# A nanobody against an IraD/Gp25-like protein

The target was an IraD/Gp25-like domain-containing protein from Pseudomonadota, possibly a single domain of it. The binding site comprised a helix rich in charged residues and the strand beside it. All structures and outcomes were computed rather than measured by experiment.

Target sequence: MVEDQEDIRQSLQILFSTAPGERVMRPDYGCDLNSIMFENLGEDLLADIERKITESILRYETRVVLNSLQVTQSPGTPSQLVVSVSYRVRGSDMTGKLDALLDIGDGQGVGFL

Starting nanobody: QVQLQESGGGLVQAGGSLRLSCTTSGLTSYIKRVSWFRQAPGEEREFVGAIERSTGYADYADSVKGRFTISRDNAKNTFYLQMNSLKTEDTAVYYCAAIARDPYNRYTLLFYWGQGTQVTVSS

Backbone model:
């Protein structure tokens, strides 16, 4: 039970940190977060992030059901977004949360908090 | 905060048509988008299409484009999936999902899922 939650969390970390095309044997695996262009947080950016995350989870991590997605701009670092994904484990009341750090200004891609 | 209920599923012959309904209740004015998904046994859940509540703009997966139409009736808080020219490959449980804006945090989206309705297309 705890092992399943941690496995799911790690699976989501790998999914969000892998760009499509990085895996030779699975070229469509991943989440295309690196293509996001960002000047200011707005409805178009939120919608783009939501669609990419939803599509990746539906295809590659079927053990979870999304509950909420929140995007905040990091204080003092305007090129950096914190994307908070809350989910429920399918078939149970167990929930999880993953905070991804997107920094499009330095080319580092996706981190985790 | 938002509740979804699918209806209209059933058994239909290939080539036939079926209309699914997704009735929403609760804080429905905060719904931004309603999406349809489907899942066949042993397969991953697949995006079917979505409609923006405010504009009525809809987009579709390539596999259903031209055969399926999504519409809304704002007065009834209901969203429809019209499925035409059905194929046996369309057999699945169909789910509606709503993405709503949090009234207290403008950068938070809340996801709500229906329980699903079975569509079976026989040859």
């Amino acid at each position: 039970m705890v092992e399943d939650q941690e496995d799911i969390r790690q699976s989501l970390q790998i999914l969000f940190s892998t760009a499509p095309g990085e895996r030779v044997m699975r070229p469509d695996y991943g989440c295309d977060l690196n293509s996001i262009m960002f000047e200011n947080l707005g409805e178009d950016l939120l919608a783009d992030i939501e669609r990419k995350i939803t599509e990746s989870i539906l295809r590659y991590e079927t053990r979870v059901v999304l509950n909420s997605l929140q995007v905040t701009q990091s204080p003092g670092t305007p090129s950096q977004l914190v994307v908070s994904v809350s989910y429920r484990v399918r078939g149970s009341d167990m929930t999880g949360k993953l905070d991804a750090l997107l920094d499009i200004g330095d080319g580092q891609g996706v981190g985790f908090l | 905060q938002v509740q979804l209920q699918e209806s209209g599923g059933g058994l239909v012959q290939a080539g036939g048509s079926l209309r699914l309904s997704c009735t929403t209740s609760g804080l429905t004015s905060y719904i931004k988008r309603v999406s349809w998904f489907r899942q066949a046994p042993g397969e991953e859940r697949e995006f079917v299409g979505a409609i923006e509540r405010s504009t009525g703009y809809a987009d579709y997966a390539d596999s259903v484009k031209g055969r399926f139409t999504i519409s809304r009736d704002n007065a009834k808080n209901t969203f429809y999936l019209q499925m035409n020219s059905l194929k046996t490959e369309d057999t699945a449980v169909y789910y509606c999902a709503a993405i709503a804006r949090d009234p207290y945090n403008r950068y938070t989206l809340l996801f709500y899922w229906g329980q699903g309705t079975q569509v079976t297309v026989s040859s």

Numbering is sequential along each chain, not an antibody scheme. In the starting model, CDR3 ran alongside the target strand, with binder Tyr107, Leu109 and Phe111 forming backbone hydrogen bonds to target Val71, Leu69 and Asn67. Binder Lys32, Arg33 and Glu52 formed salt bridges with target Glu43, Glu50 and Arg51, respectively. Each trial changed the incumbent, the best nanobody so far, and was compared with it.

## CDR3 and the target strand

Trial 1 was T108D+F111Q. Binder Thr108 had hydrogen-bonded to target Gln70, while Phe111 lay against target Glu50 and Leu66 through Leu69. The pair appeared to hurt predicted binding, and the variant could not be placed reliably. An added charge or the loss of a buried ring could have been responsible.

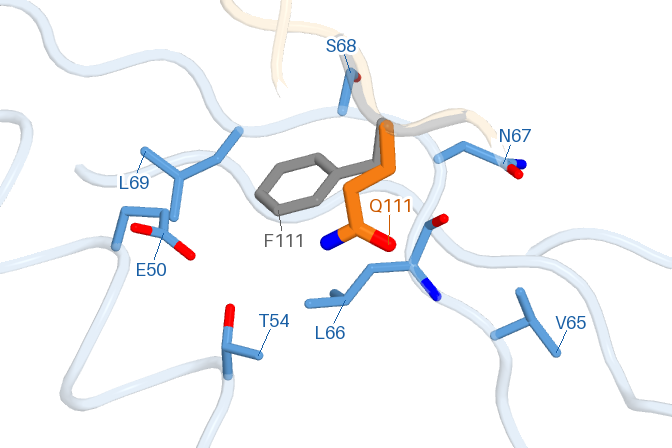
F111Q overlaid on the starting pose near target Glu50 and Leu66 through Leu69, with the old side chain gray, the new one orange and target residues blue. Only one of the repeated predictions is pictured each time, with dashes for its possible hydrogen bonds; the description keeps to bonds found in a majority of the models.

Trial 2, Y107L, replaced a tyrosine that touched target Leu41 and bonded through its backbone to Val71. Predicted binding deteriorated, with no dependable pose. Leucine can make the same backbone bond, so in this arrangement the ring's contact with Leu41 may have mattered.

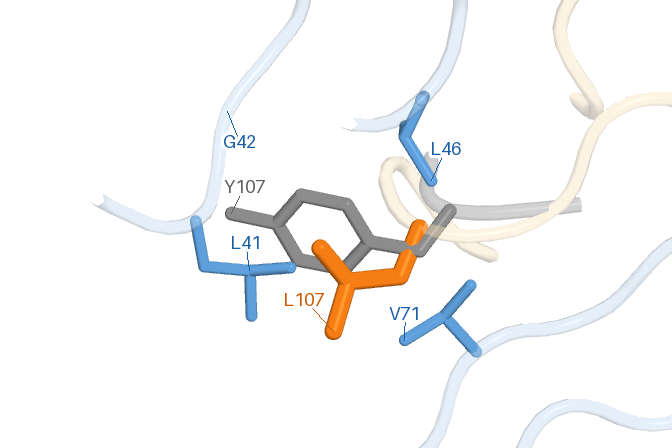
Y107L beside target Leu41, Leu46 and Val71.

## Contacts along the helix and strand

Trial 3 was R33E+I99N. Binder Arg33 had paired with target Glu50 while lying against the like-charged Arg51, and binder Ile99 also touched Glu50. The complex was predicted to be less tight, and its geometry was uncertain. The reversed charge may have repelled Glu50, although the loss of nonpolar surface at position 99 could also have contributed.

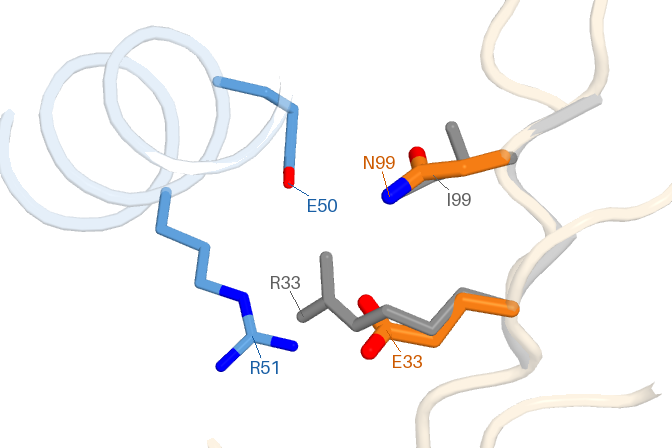
R33E+I99N overlaid on the starting pose near target Glu50 and Arg51.

Trial 4, L109M+F111D, altered Leu109, which rested on target Leu46 and Glu50, and Phe111, which covered Glu50 and the strand. The modelled variant bound less favorably and had no clear pose. A carboxylate near target Glu50 was a plausible liability, but methionine's effect was not separated from it.

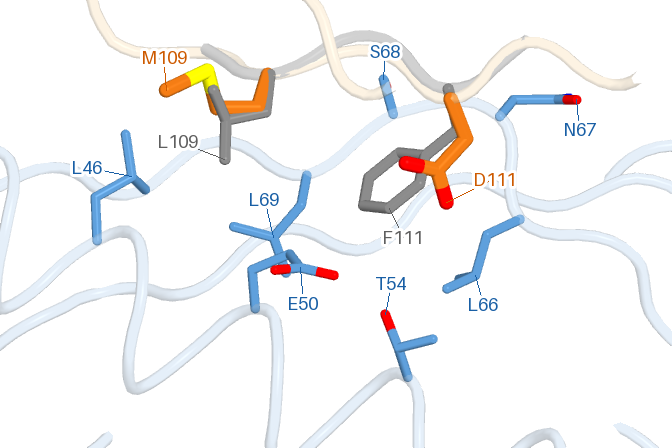
L109M+F111D overlaid on the starting pose near target Leu46, Glu50 and Leu69.

Trial 5, F111N, changed only the ring lying between target Glu50 and the strand. It seemed to weaken predicted binding and left the pose unresolved. A small polar amide was probably a poor cover for the patch around target Leu66 and Leu69.

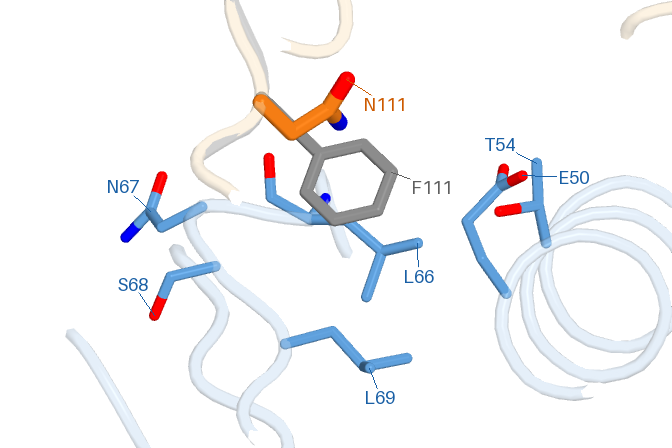
F111N overlaid on the starting pose near target Glu50, Leu66 and Leu69.

Trial 6 was E52H+T108S. Binder Glu52 had paired with target Arg51, and Thr108 had contacted target Gln70. Computed binding declined, without a reliable pose. Histidine cannot reproduce that salt bridge, and serine keeps threonine's hydroxyl but lacks its methyl, so either change might have been costly.

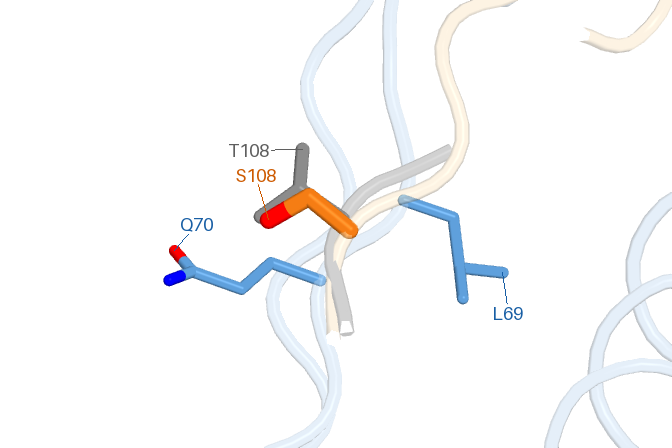
T108S overlaid on the starting pose near target Leu69 and Gln70.

## The middle of the paired strands

Trial 7, L110F+F111L, exchanged Leu110, which only grazed target Asn67 and Ser68, with its more extensively packed neighbor Phe111. The complex was predicted to be weaker, and no trustworthy pose emerged. Composition was unchanged, suggesting that side-chain shape and placement mattered beyond overall hydrophobicity.

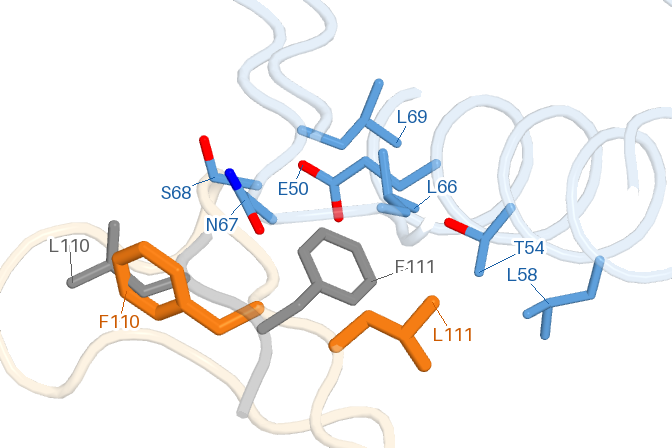
L110F+F111L beside target Thr54, Asn67, Ser68 and Leu69.

Trial 8, T108F, replaced the threonine that packed against target Gln70 and hydrogen-bonded to it. In the models, binding was less favorable and placement uncertain. The bulky ring offered no hydroxyl and probably suited this polar neighbor poorly.

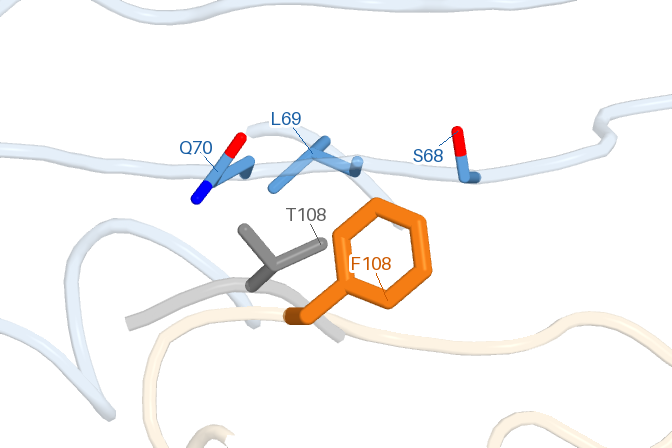
T108F beside target Ser68, Leu69 and Gln70.

Trial 9 was Y107D+L110P. Binder Tyr107 had contacted target Leu41 and Val71, and Leu110 lightly touched target Asn67 and Ser68. The pair appeared to harm predicted binding and gave no settled pose. Proline could have distorted the strand, while aspartate put a charge where a ring had met a leucine.

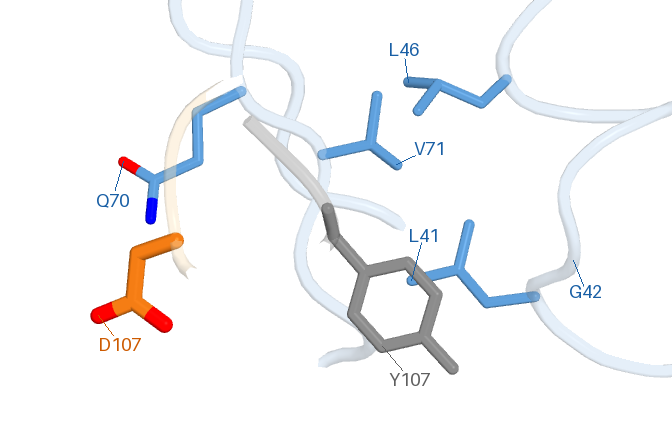
Y107D overlaid on the starting pose near target Leu41, Leu46 and Val71.

Trial 10, F111Y, added a hydroxyl to the ring that lay against target Glu50 and Leu66 through Leu69. Predicted binding fell, and the pose was ill defined. The site may have lacked room or a hydrogen-bonding partner for the added group.

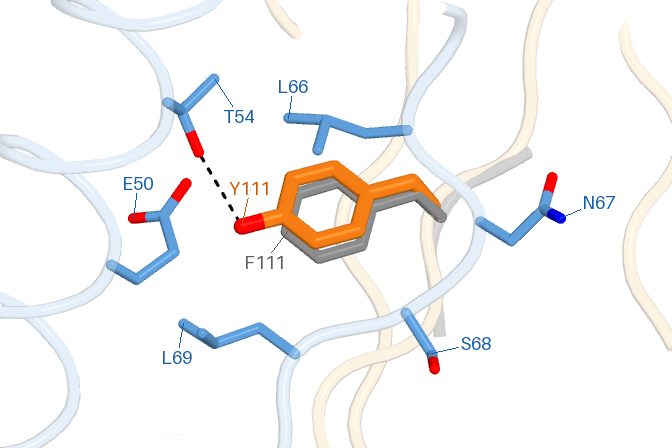
F111Y beside target Glu50, Thr54, Leu66 and Leu69.

Trial 11, F111I, put a branched aliphatic side chain in place of the same ring. The complex was predicted to be tighter, and the variant became the incumbent. Binder Ile111 packed against target Leu66, Asn67 and Ser68 and kept the backbone bond to Asn67. The pose shifted, and all three original salt bridges were lost. Binder Arg33 instead paired with target Glu55, near the like-charged Arg59, and binder Arg45 bonded to the backbone of target Leu58. Isoleucine's compact, strand-favoring shape may have allowed a fit unavailable to the aromatic and polar residues, or to leucine alongside L110F.

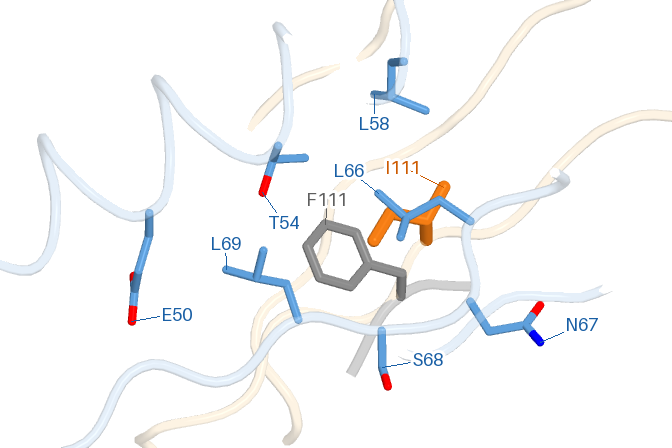
F111I beside target Thr54, Leu66, Asn67 and Ser68.

## The helix face and the end of the strand

Trial 12 was R33Y+Y107N. Binder Arg33 had paired with target Glu55, while Tyr107 now rested on target Thr72 and bonded to Val71. The modelled variant bound more favorably, and both changes were carried forward. Tyr33 packed against Glu55, and Asn107 kept both of its predecessor's contacts. Binder Thr108 regained its bond to target Gln70, while binder Arg45 lost one to the backbone of target Val64. The ring at 107 was apparently dispensable in the shifted pose, though relief of repulsion from target Arg59 could also explain the gain.

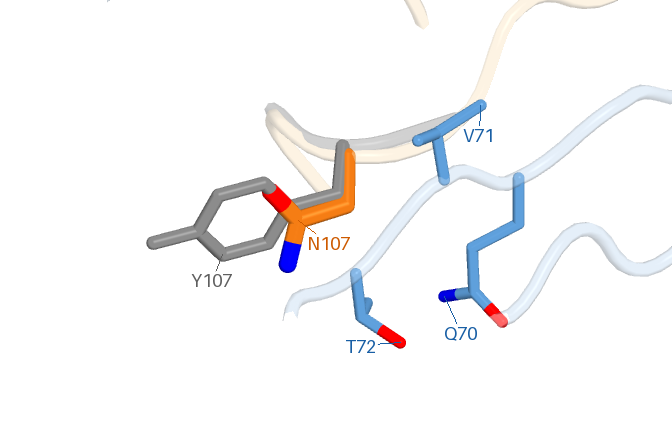
Y107N beside target Gln70, Val71 and Thr72.

Trial 13, Y33R+I99V, reversed the change at the position facing target Glu55 and shortened Ile99, which lay against target Thr54 and Leu58. The pair seemed to help predicted binding and gave the new incumbent. Arg33 recovered its salt bridge to Glu55, again near Arg59, and Val99 touched only Thr54. Binder Arg45 gained bonds to the backbone of target Glu61 and Val64. The restored charge pair or a closer fit around the smaller valine could account for the result.

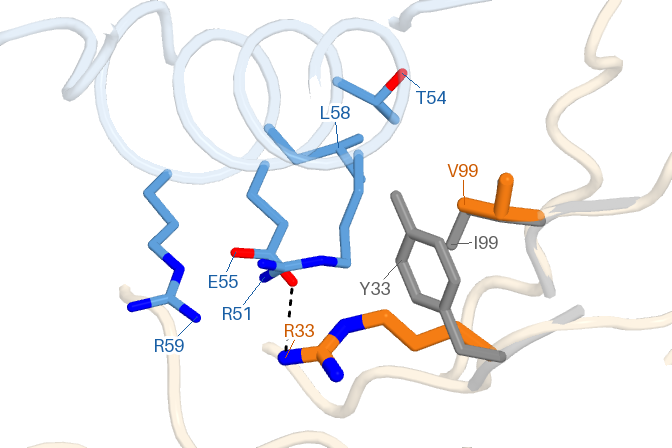
Y33R+I99V beside target Thr54, Glu55, Leu58 and Arg59.

## The paired strands and neighboring loops

Trial 14 was L109V+L110N. Binder Leu109 had packed against target Glu50 and bonded to the backbone of Leu69, whereas Leu110 only brushed target Asn67 and Ser68. Predicted binding deteriorated sharply, and no reliable pose remained. Asparagine's weak preference for strands may have unsettled the pairing, but this trial did not separate the two changes.

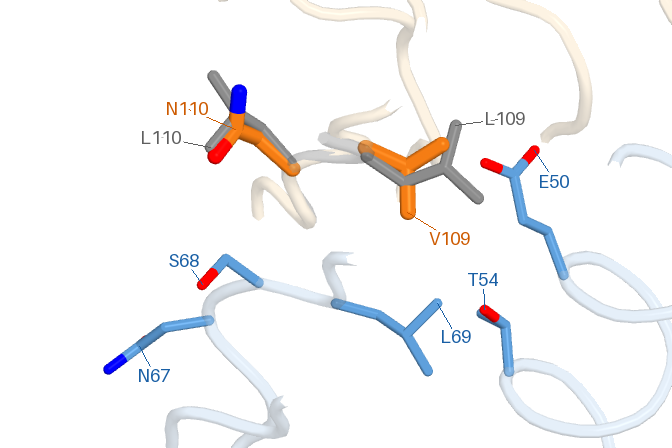
L109V+L110N overlaid on the incumbent's pose near target Glu50, Asn67, Ser68 and Leu69.

Trial 15, Y57S+N107S, changed binder Tyr57, which had no persistent target contact, and Asn107, which met target Val71 and Thr72. The complex was predicted to be about as tight as the incumbent, which was retained. Ser57 also made no steady contact. Ser107 kept the backbone bond to Val71 and traded packing on Thr72 for a hydrogen bond to target Gln70, suggesting that either small polar residue could serve.

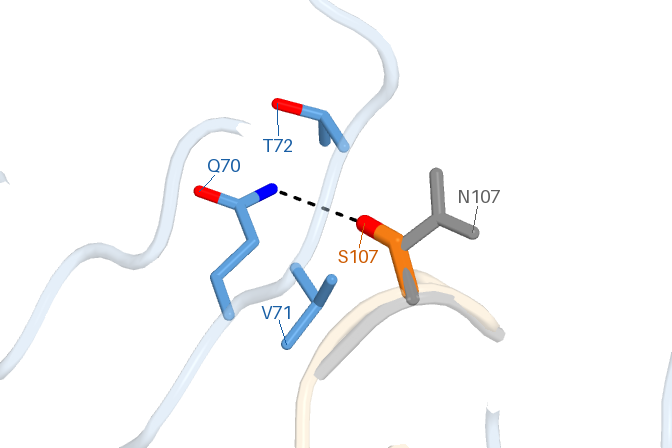
N107S beside target Gln70, Val71 and Thr72.

Trial 16 was S29F+L109V. Binder Ser29 had no lasting target contact, and Leu109 met target Glu50 and Leu69. The modelled variant bound about as favorably, so the incumbent stayed. Phe29 made no steady contact, while Val109 packed against both target residues and kept the backbone bond. Binder Arg45 and Trp113 lost their bonds to target Glu61 and Leu66, respectively. Valine's apparent tolerance here pointed to L110N, alone or in combination, as the problem in trial 14.

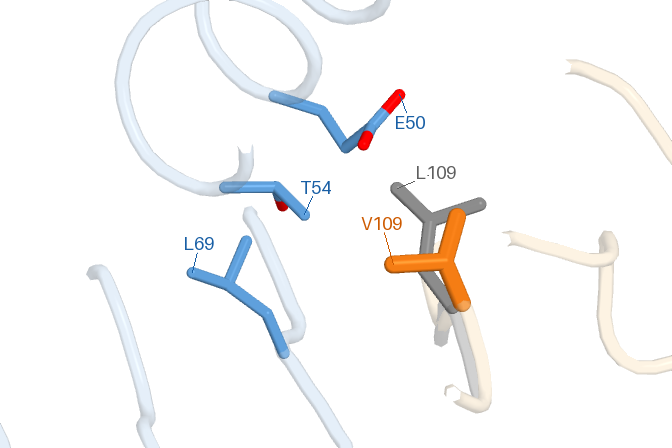
L109V beside target Glu50, Thr54 and Leu69.

## The whole interface

The best design came from trial 13 and differed from the start by I99V+Y107N+F111I. Its predicted binding was far better than that of the starting nanobody, although confidence in the modelled interface was only moderate.

Final nanobody: QVQLQESGGGLVQAGGSLRLSCTTSGLTSYIKRVSWFRQAPGEEREFVGAIERSTGYADYADSVKGRFTISRDNAKNTFYLQMNSLKTEDTAVYYCAAVARDPYNRNTLLIYWGQGTQVTVSS

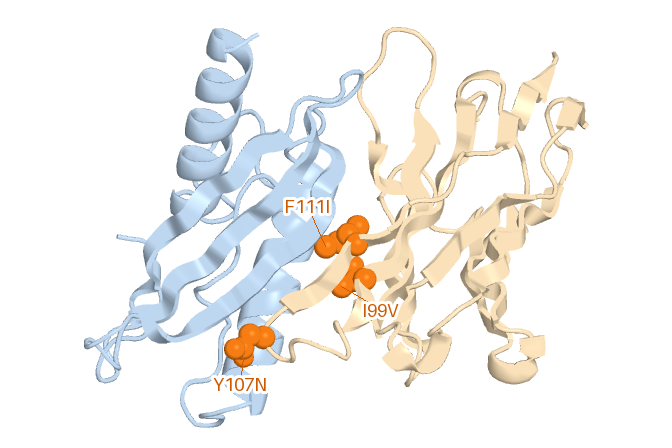
The final complex, with the target pale blue, the binder pale orange and side chains differing from the start shown as orange spheres.

The predictions favored a CDR3 whose positions 107, 109 and 111 paired through the backbone with target Val71, Leu69 and Asn67. The preferred side chains were isoleucine at 111, leucine or valine at 109, threonine at 108 facing target Gln70 and, in the shifted pose, a small polar residue at 107.

Along the helix, the favored model set binder Arg33, Arg101 and Arg106 against target Glu55, Glu50 and Glu43, binder Asp59 against target Arg59, and binder Val99 against target Thr54. Framework Phe37 and Trp113 covered target Leu58, and binder Arg45 bonded to the nearby target backbone. Of these positions, only 33 and 99 were varied.

The predictions argued against polar or acidic residues at 111, a bulky ring at 108 and, on evidence from paired changes only, glutamate at 33. They also favored keeping Leu110 despite its slight contact, since every variant that replaced it fared worse.